Designing a minibinder against pyridoxine/pyridoxamine 5'-phosphate oxidase

An arginine, able to pair with acids at its tip and pack against rings along its stem, marked one side of our site. The target was pyridoxine/pyridoxamine 5'-phosphate oxidase from Psychrobacter cryohalolentis. Every structure and binding effect here was computed, not measured, and could be mistaken.

The target sequence: MSMDFSDQRLSYEKGQLDQQSIPASPFELLNVWMQQAIEENVQEPYAMSLATCGADNKPSVRIVLLREITDKGIVFYTNYESAKGQDIAENPNVEALFFWHKLERQIRISGSIAKIDADKSAAYFQKRPHDSQVGAWVSQPQSGEVANRDVMEQTFEQLKIDYPEGAAVPTPEFWGGYEITVNEIEFWQGRANRMHDRIVYHKEADGSFSTKRLLP

The starting 90-residue binder: GDDAFDDAIAGVAEAIFEAFEDFYEEYGDFFFGSFNGFDDGDRYSRYYDLLEAIADAIRELFRDNGVSLDDVEIEIDPFDFELDVSRRPS

Predicted complex (target, then binder):
Amino acid sequence: MSMDFSDQRLSYEKGQLDQQSIPASPFELLNVWMQQAIEENVQEPYAMSLATCGADNKPSVRIVLLREITDKGIVFYTNYESAKGQDIAENPNVEALFFWHKLERQIRISGSIAKIDADKSAAYFQKRPHDSQVGAWVSQPQSGEVANRDVMEQTFEQLKIDYPEGAAVPTPEFWGGYEITVNEIEFWQGRANRMHDRIVYHKEADGSFSTKRLLP
Amino acid sequence: GDDAFDDAIAGVAEAIFEAFEDFYEEYGDFFFGSFNGFDDGDRYSRYYDLLEAIADAIRELFRDNGVSLDDVEIEIDPFDFELDVSRRPS
């Protein structure tokens, strides 16, 4: 008898989602789920929605891309002078959400956010493809607003003329990384198996994570 | 009103991921078949197309909640793959 292991399922392998068998670190589980999303051809698996809320108590939401999972959180890169940057400066509490419809999976992350070291942001910027480095300057050169797609594309093409492939592109002071230090993370698996629907990691006062399984 | 806007913003994450799924079901294998290795000049145009489709879904969400689109700001940055949704300043 031969078995097609691609059909024996995340449920079969989900001994890791059973509370007794899951990693002590949520970051190990996050890495496992991310790798599975890639293997199952989830499109843009690193895309997350990020909610911020400034001192005015008015939330805003955006898509950003996860770029790194660390020992304590997750990292993305952005324009610090955007609306999210203003909110974060006033209130570092954030919520991030991944939802992979194809896998019926959701990951919800609550935490506090801060800029990463500027030298690390610059090092990451300089490793980006040339066109990505140039693109970071498109939204900032003037008033910080790009009127429409045609203007954005014309600005991008002009900047590529000014900074051709191989030319050094300076790292913008307004561009860099944020780390969300995780306080709580929930792994949610859709309704195929009620006993394994939700695993929540909560950071304790001593820095360790406790786990709970929440049923539907 | 403010309550309607806040109700709509709460649904934005779901609208984003539903729009991802709808876009990829229609165009996914062709559009993103070489996504991670794709290096021609179209990459950011394709990101813009996807982000616009997501923006359209978000606009529909706000309309369904009774919010005027004059009160909603949606900004697209295809180079960092960002889409921001916020209240337009009055």

That arginine was target R149. Each design edited the baseline, meaning the best binder so far.

Design 1. We began with Y48W and F79Y. In the binder's second helix, Y48 rested on target R149 and M152, while loop residue F79 touched target R128, G135, V138, M152 and F156. For this pair, predicted binding was higher, and it became the baseline. W48 also reached target E153, while Y79 let go of M152. The broader tryptophan may have covered the helix better, though neither edit was tested alone.

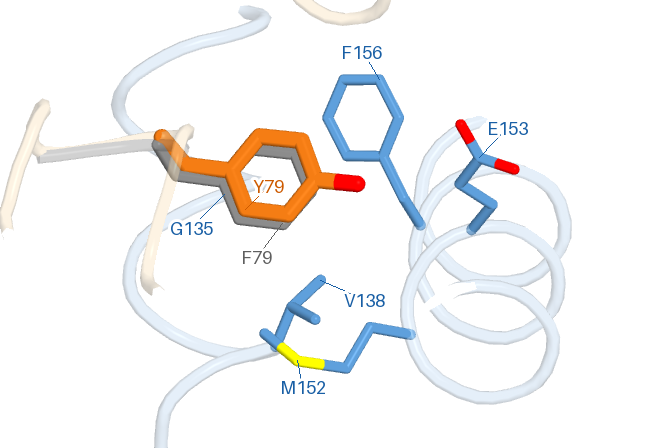
F79Y beside target G135, V138, M152, E153 and F156, with the old side chain gray, the new one orange and target residues blue. Here and below, any dashes link polar atoms that lie close in one sampled model; only those that persist from model to model count as bonds in the text.

Design 2. Next came I9L and D80E. First-helix I9 lay against target P59, S60 and V61; loop residue D80 formed a salt bridge with target R128 and a hydrogen bond to W175. This binder was predicted to outbind the baseline, and replaced it. L9 lost S60, while E80 kept its polar partners and also leaned on W175. Glutamate's extra length may have helped.

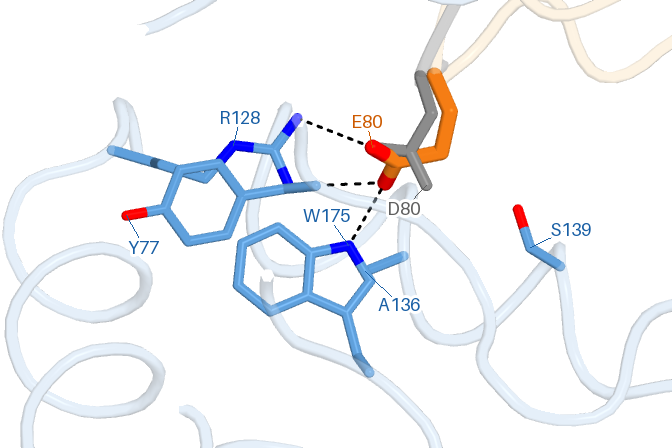
D80E with target Y77, R128, A136, S139 and W175.

Design 3. R43Y changed a second-helix residue that grazed target S132, and E80A removed the acid facing target R128 and W175. The modelled complex was likely looser than the baseline's, so both edits were dropped. Neither new residue held a steady contact. Alanine offers neither charge nor reach, which plausibly explained the loss.

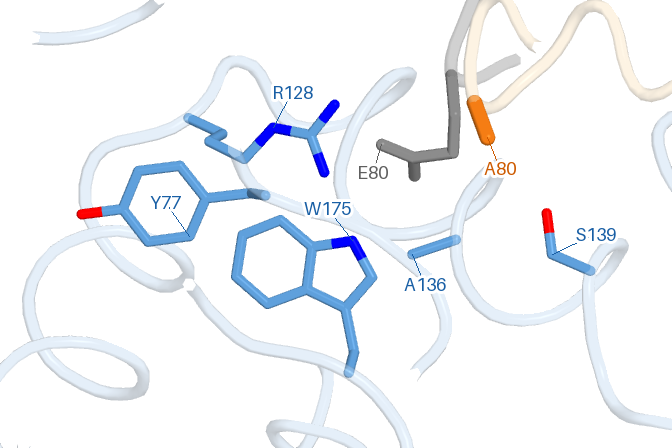
E80A with target Y77, R128, A136, S139 and W175.

Design 4. F35L altered a loop residue with no lasting target contact, and F81V a second-strand ring lying on target E44, I63 and L65. For these edits, predicted binding was lower, and the baseline stood. V81 retained only L65, probably being too short to span that surface, although binder F32 picked up target E44 and L65.

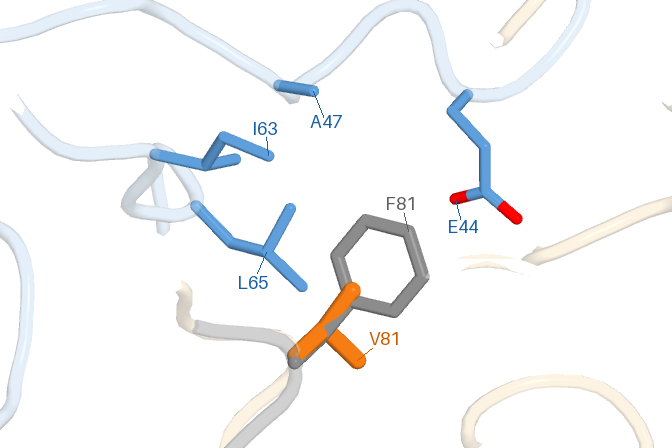
F81V with target E44, A47, I63 and L65.

Design 5. Here the edits were Y79I and L83I. In the baseline, Y79 nestled against target G135, V138, M152 and F156, while second-strand L83 met target I63 through both backbone and side chain. This binder was predicted to fall far short of the baseline. I79 traded F156 for S139, I83 kept only its backbone bond, and the binder shifted, taking its F17 off target M48, L97 and F98. Either branched side chain may have fitted poorly.

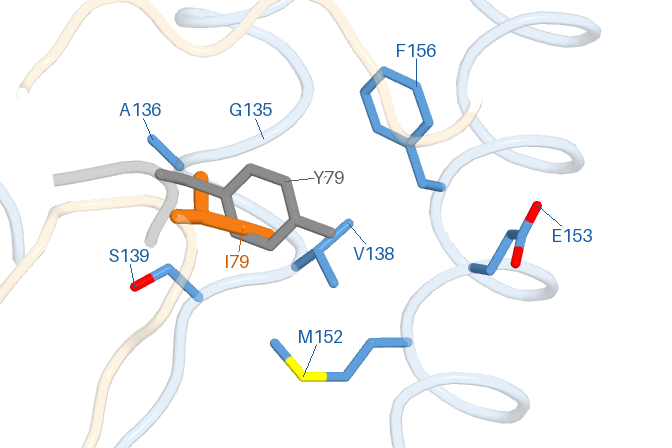
Y79I with target G135, A136, V138, S139, M152, E153 and F156.

Design 6. We then saw Y24T, Y79W and V85S together. First-helix Y24 touched target Q43 and E44, Y79 sat by target F156, and second-strand V85 paired its backbone with target V61. The complex was predicted to be far looser than the baseline's. No reliable pose emerged, so crowding by tryptophan, lost packing and a weakened strand all remained possible causes.

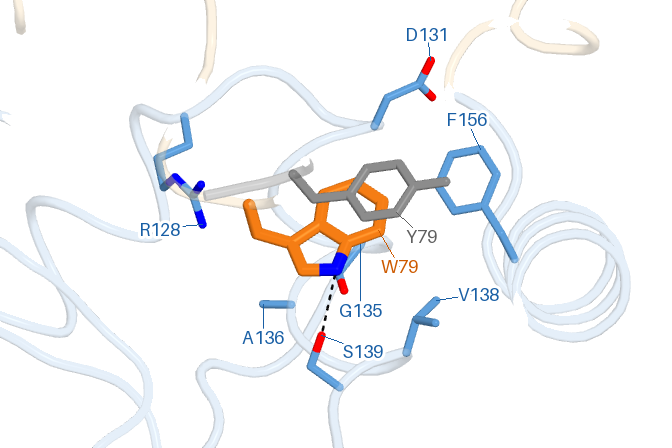
Y79W with target R128, D131, G135, A136, V138, S139 and F156.

Design 7. W48F and Y79F placed phenylalanine at both aromatic positions bordering target M152. For this pair, predicted binding was lower, and the baseline stayed. F48 still lay on target R149 and M152, while F79 kept G135, V138 and F156 but lost M152. Slightly smaller rings may have filled the space less well, though such similar contacts explained little.

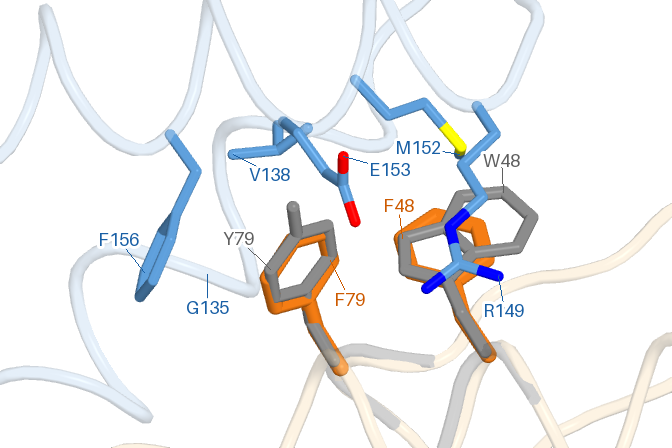
Y79F and W48F with target G135, V138, R149, M152, E153 and F156.

Design 8. E18N and Y47E changed helical residues that only brushed target H101 and E44, respectively. This binder was predicted to roughly match the baseline, which was kept. N18 gained a hydrogen bond to H101, E47 made no steady contact, and binder S45 lost its hydrogen bonding to target R149. Gains and losses may have cancelled.

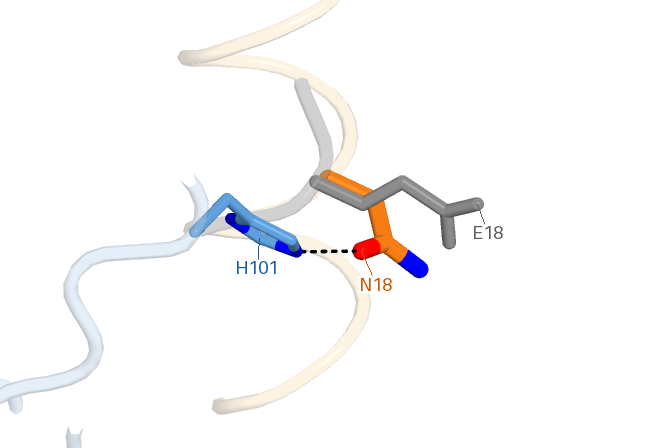
E18N with target H101.

Design 9. W48E put an acid in place of the ring on target R149 and M152, and V85T changed the strand residue paired with target V61. The complex was predicted to be much looser than the baseline's, and no trustworthy pose was found. Glutamate might seem a natural partner for arginine, but it offers little nonpolar surface and could have repelled nearby target E153. V85T may also have contributed.

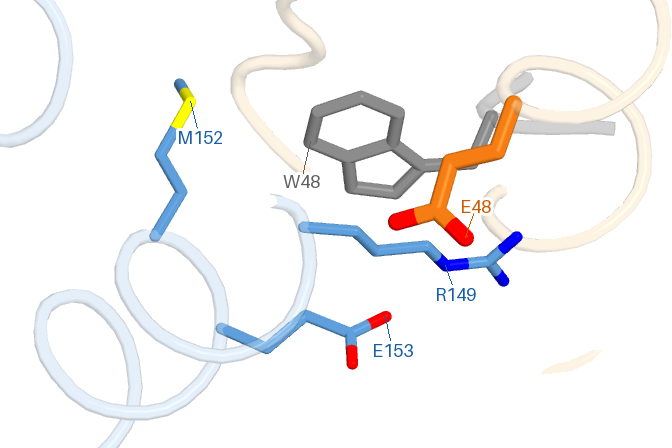
W48E, laid onto the earlier design's pose, with target R149, M152 and E153.

Design 10. F20N, W48R and Y79I replaced aromatic residues: first-helix F20 on target E44 and A47, W48 on target R149 and M152, and Y79 by target F156. For this combination, predicted binding was far lower, and the baseline remained. The binder could not be placed with confidence. Losing so much ring surface probably hurt, and R48 may have repelled R149.

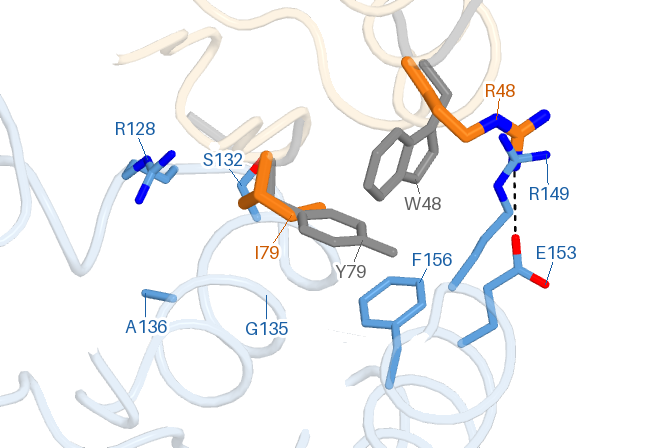
Y79I and W48R with target R128, S132, G135, A136, R149, E153 and F156.

Design 11. L51Y and I54Y enlarged second-helix residues near target I63, which L51 skimmed and I54 pressed against. This binder was predicted to underperform the baseline badly. Y51 still only skimmed I63, Y54 lost steady contact, and binder F17 left target M48, L97 and F98. The bulky rings may have disturbed how the helices sat together.

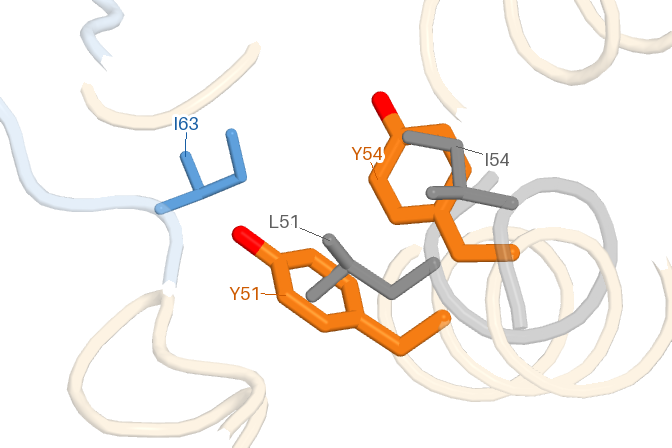
I54Y and L51Y with target I63.

Design 12. I16G and L51V shrank side chains in the same region, where first-helix I16 rested on target I63 and L51 lay at its fringe. The complex was predicted to be far looser than the baseline's, with no dependable pose. Glycine removes packing and tends to destabilize helices, making it the likelier, though unproven, cause.

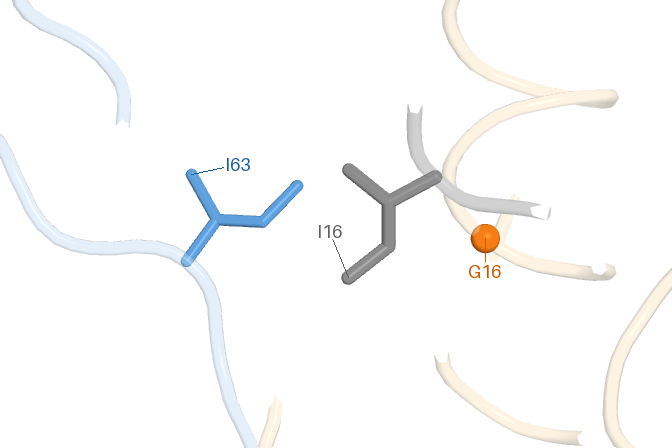
I16G with target I63.

Design 13. F17Q changed the first-helix ring on target M48, L97, F98 and F99, and Y79T the ring by target F156. For these edits, predicted binding was lower, and neither was kept. The binder shifted: Q17 touched target F99 and H101, while T79 touched G135 and hydrogen-bonded to R128 and S139. The new polar bonds apparently could not repay the lost hydrophobic packing.

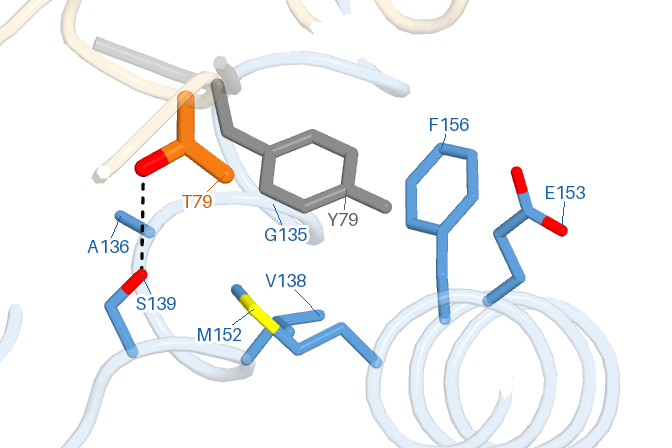
Y79T with target G135, A136, V138, S139, M152, E153 and F156.

Design 14. F20M came with S34N in a loop and E75K in the first strand. Only F20 had steady target contacts, with E44 and A47. This binder was predicted to outbind the baseline, and took its place. M20 kept just E44, while N34 and K75 formed no lasting contacts. The contacts did not explain the gain, and no single edit could be credited.

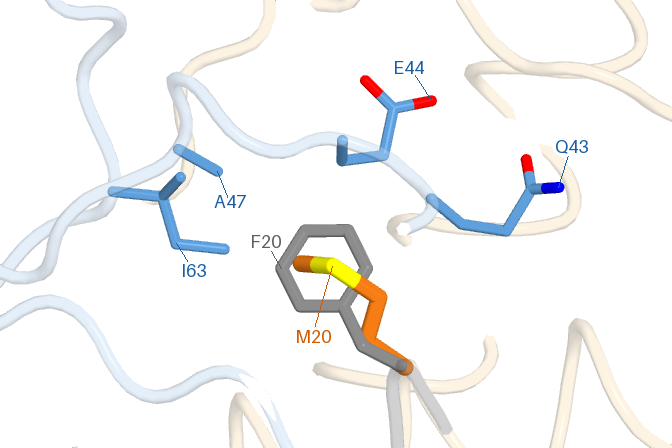
F20M with target Q43, E44, A47 and I63.

Design 15. E52D shortened a second-helix acid paired with target R149, and F81N replaced the ring on target E44, I63 and L65. The complex was predicted to be far looser than the baseline's, so both were discarded. D52 kept the salt bridge, but N81 touched only L65, and binder E80 lost its packing against target W175. As with valine earlier, losing the ring was the likelier cost.

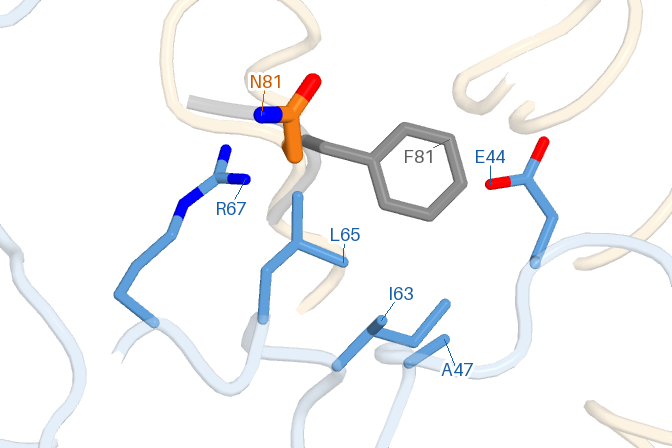
F81N with target E44, A47, I63, L65 and R67.

Design 14 was the best overall, predicted to bind far better than the start. It carried I9L, F20M, S34N, Y48W, E75K, F79Y and D80E.

Its sequence: GDDAFDDALAGVAEAIFEAMEDFYEEYGDFFFGNFNGFDDGDRYSRYWDLLEAIADAIRELFRDNGVSLDDVEIKIDPYEFELDVSRRPS

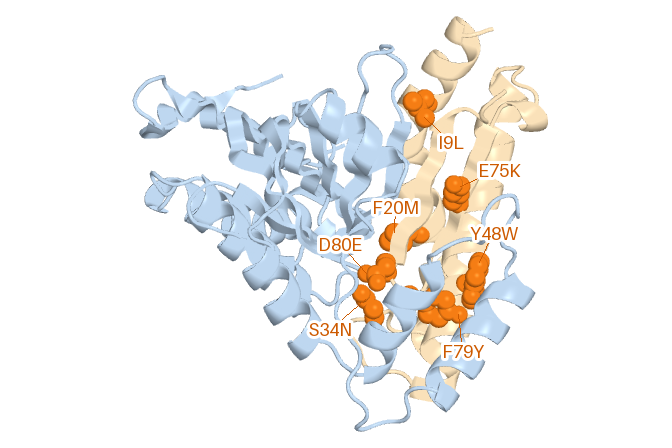
The final complex, with the target pale blue, the binder pale orange and side chains that differ from the start as orange spheres.

So what did this target want? With the caution that edits always came in groups, the predictions favored aromatic side chains at binder positions 17, 48, 79 and 81: phenylalanine on target M48 and L97 to F99, tryptophan over R149 and M152, tyrosine by V138 and F156, and phenylalanine across I63 and L65. They favored aliphatic residues at binder 16, 54 and 83 around target I63, with binder L83 and V85 pairing along the target's strand. Acids suited the target's arginines, with binder E80 facing R128 and binder D49 and E52 facing R149.

The predictions argued against small or polar replacements for those four rings, charge at binder 48, alanine at 80, and either bulky rings or glycine near target I63.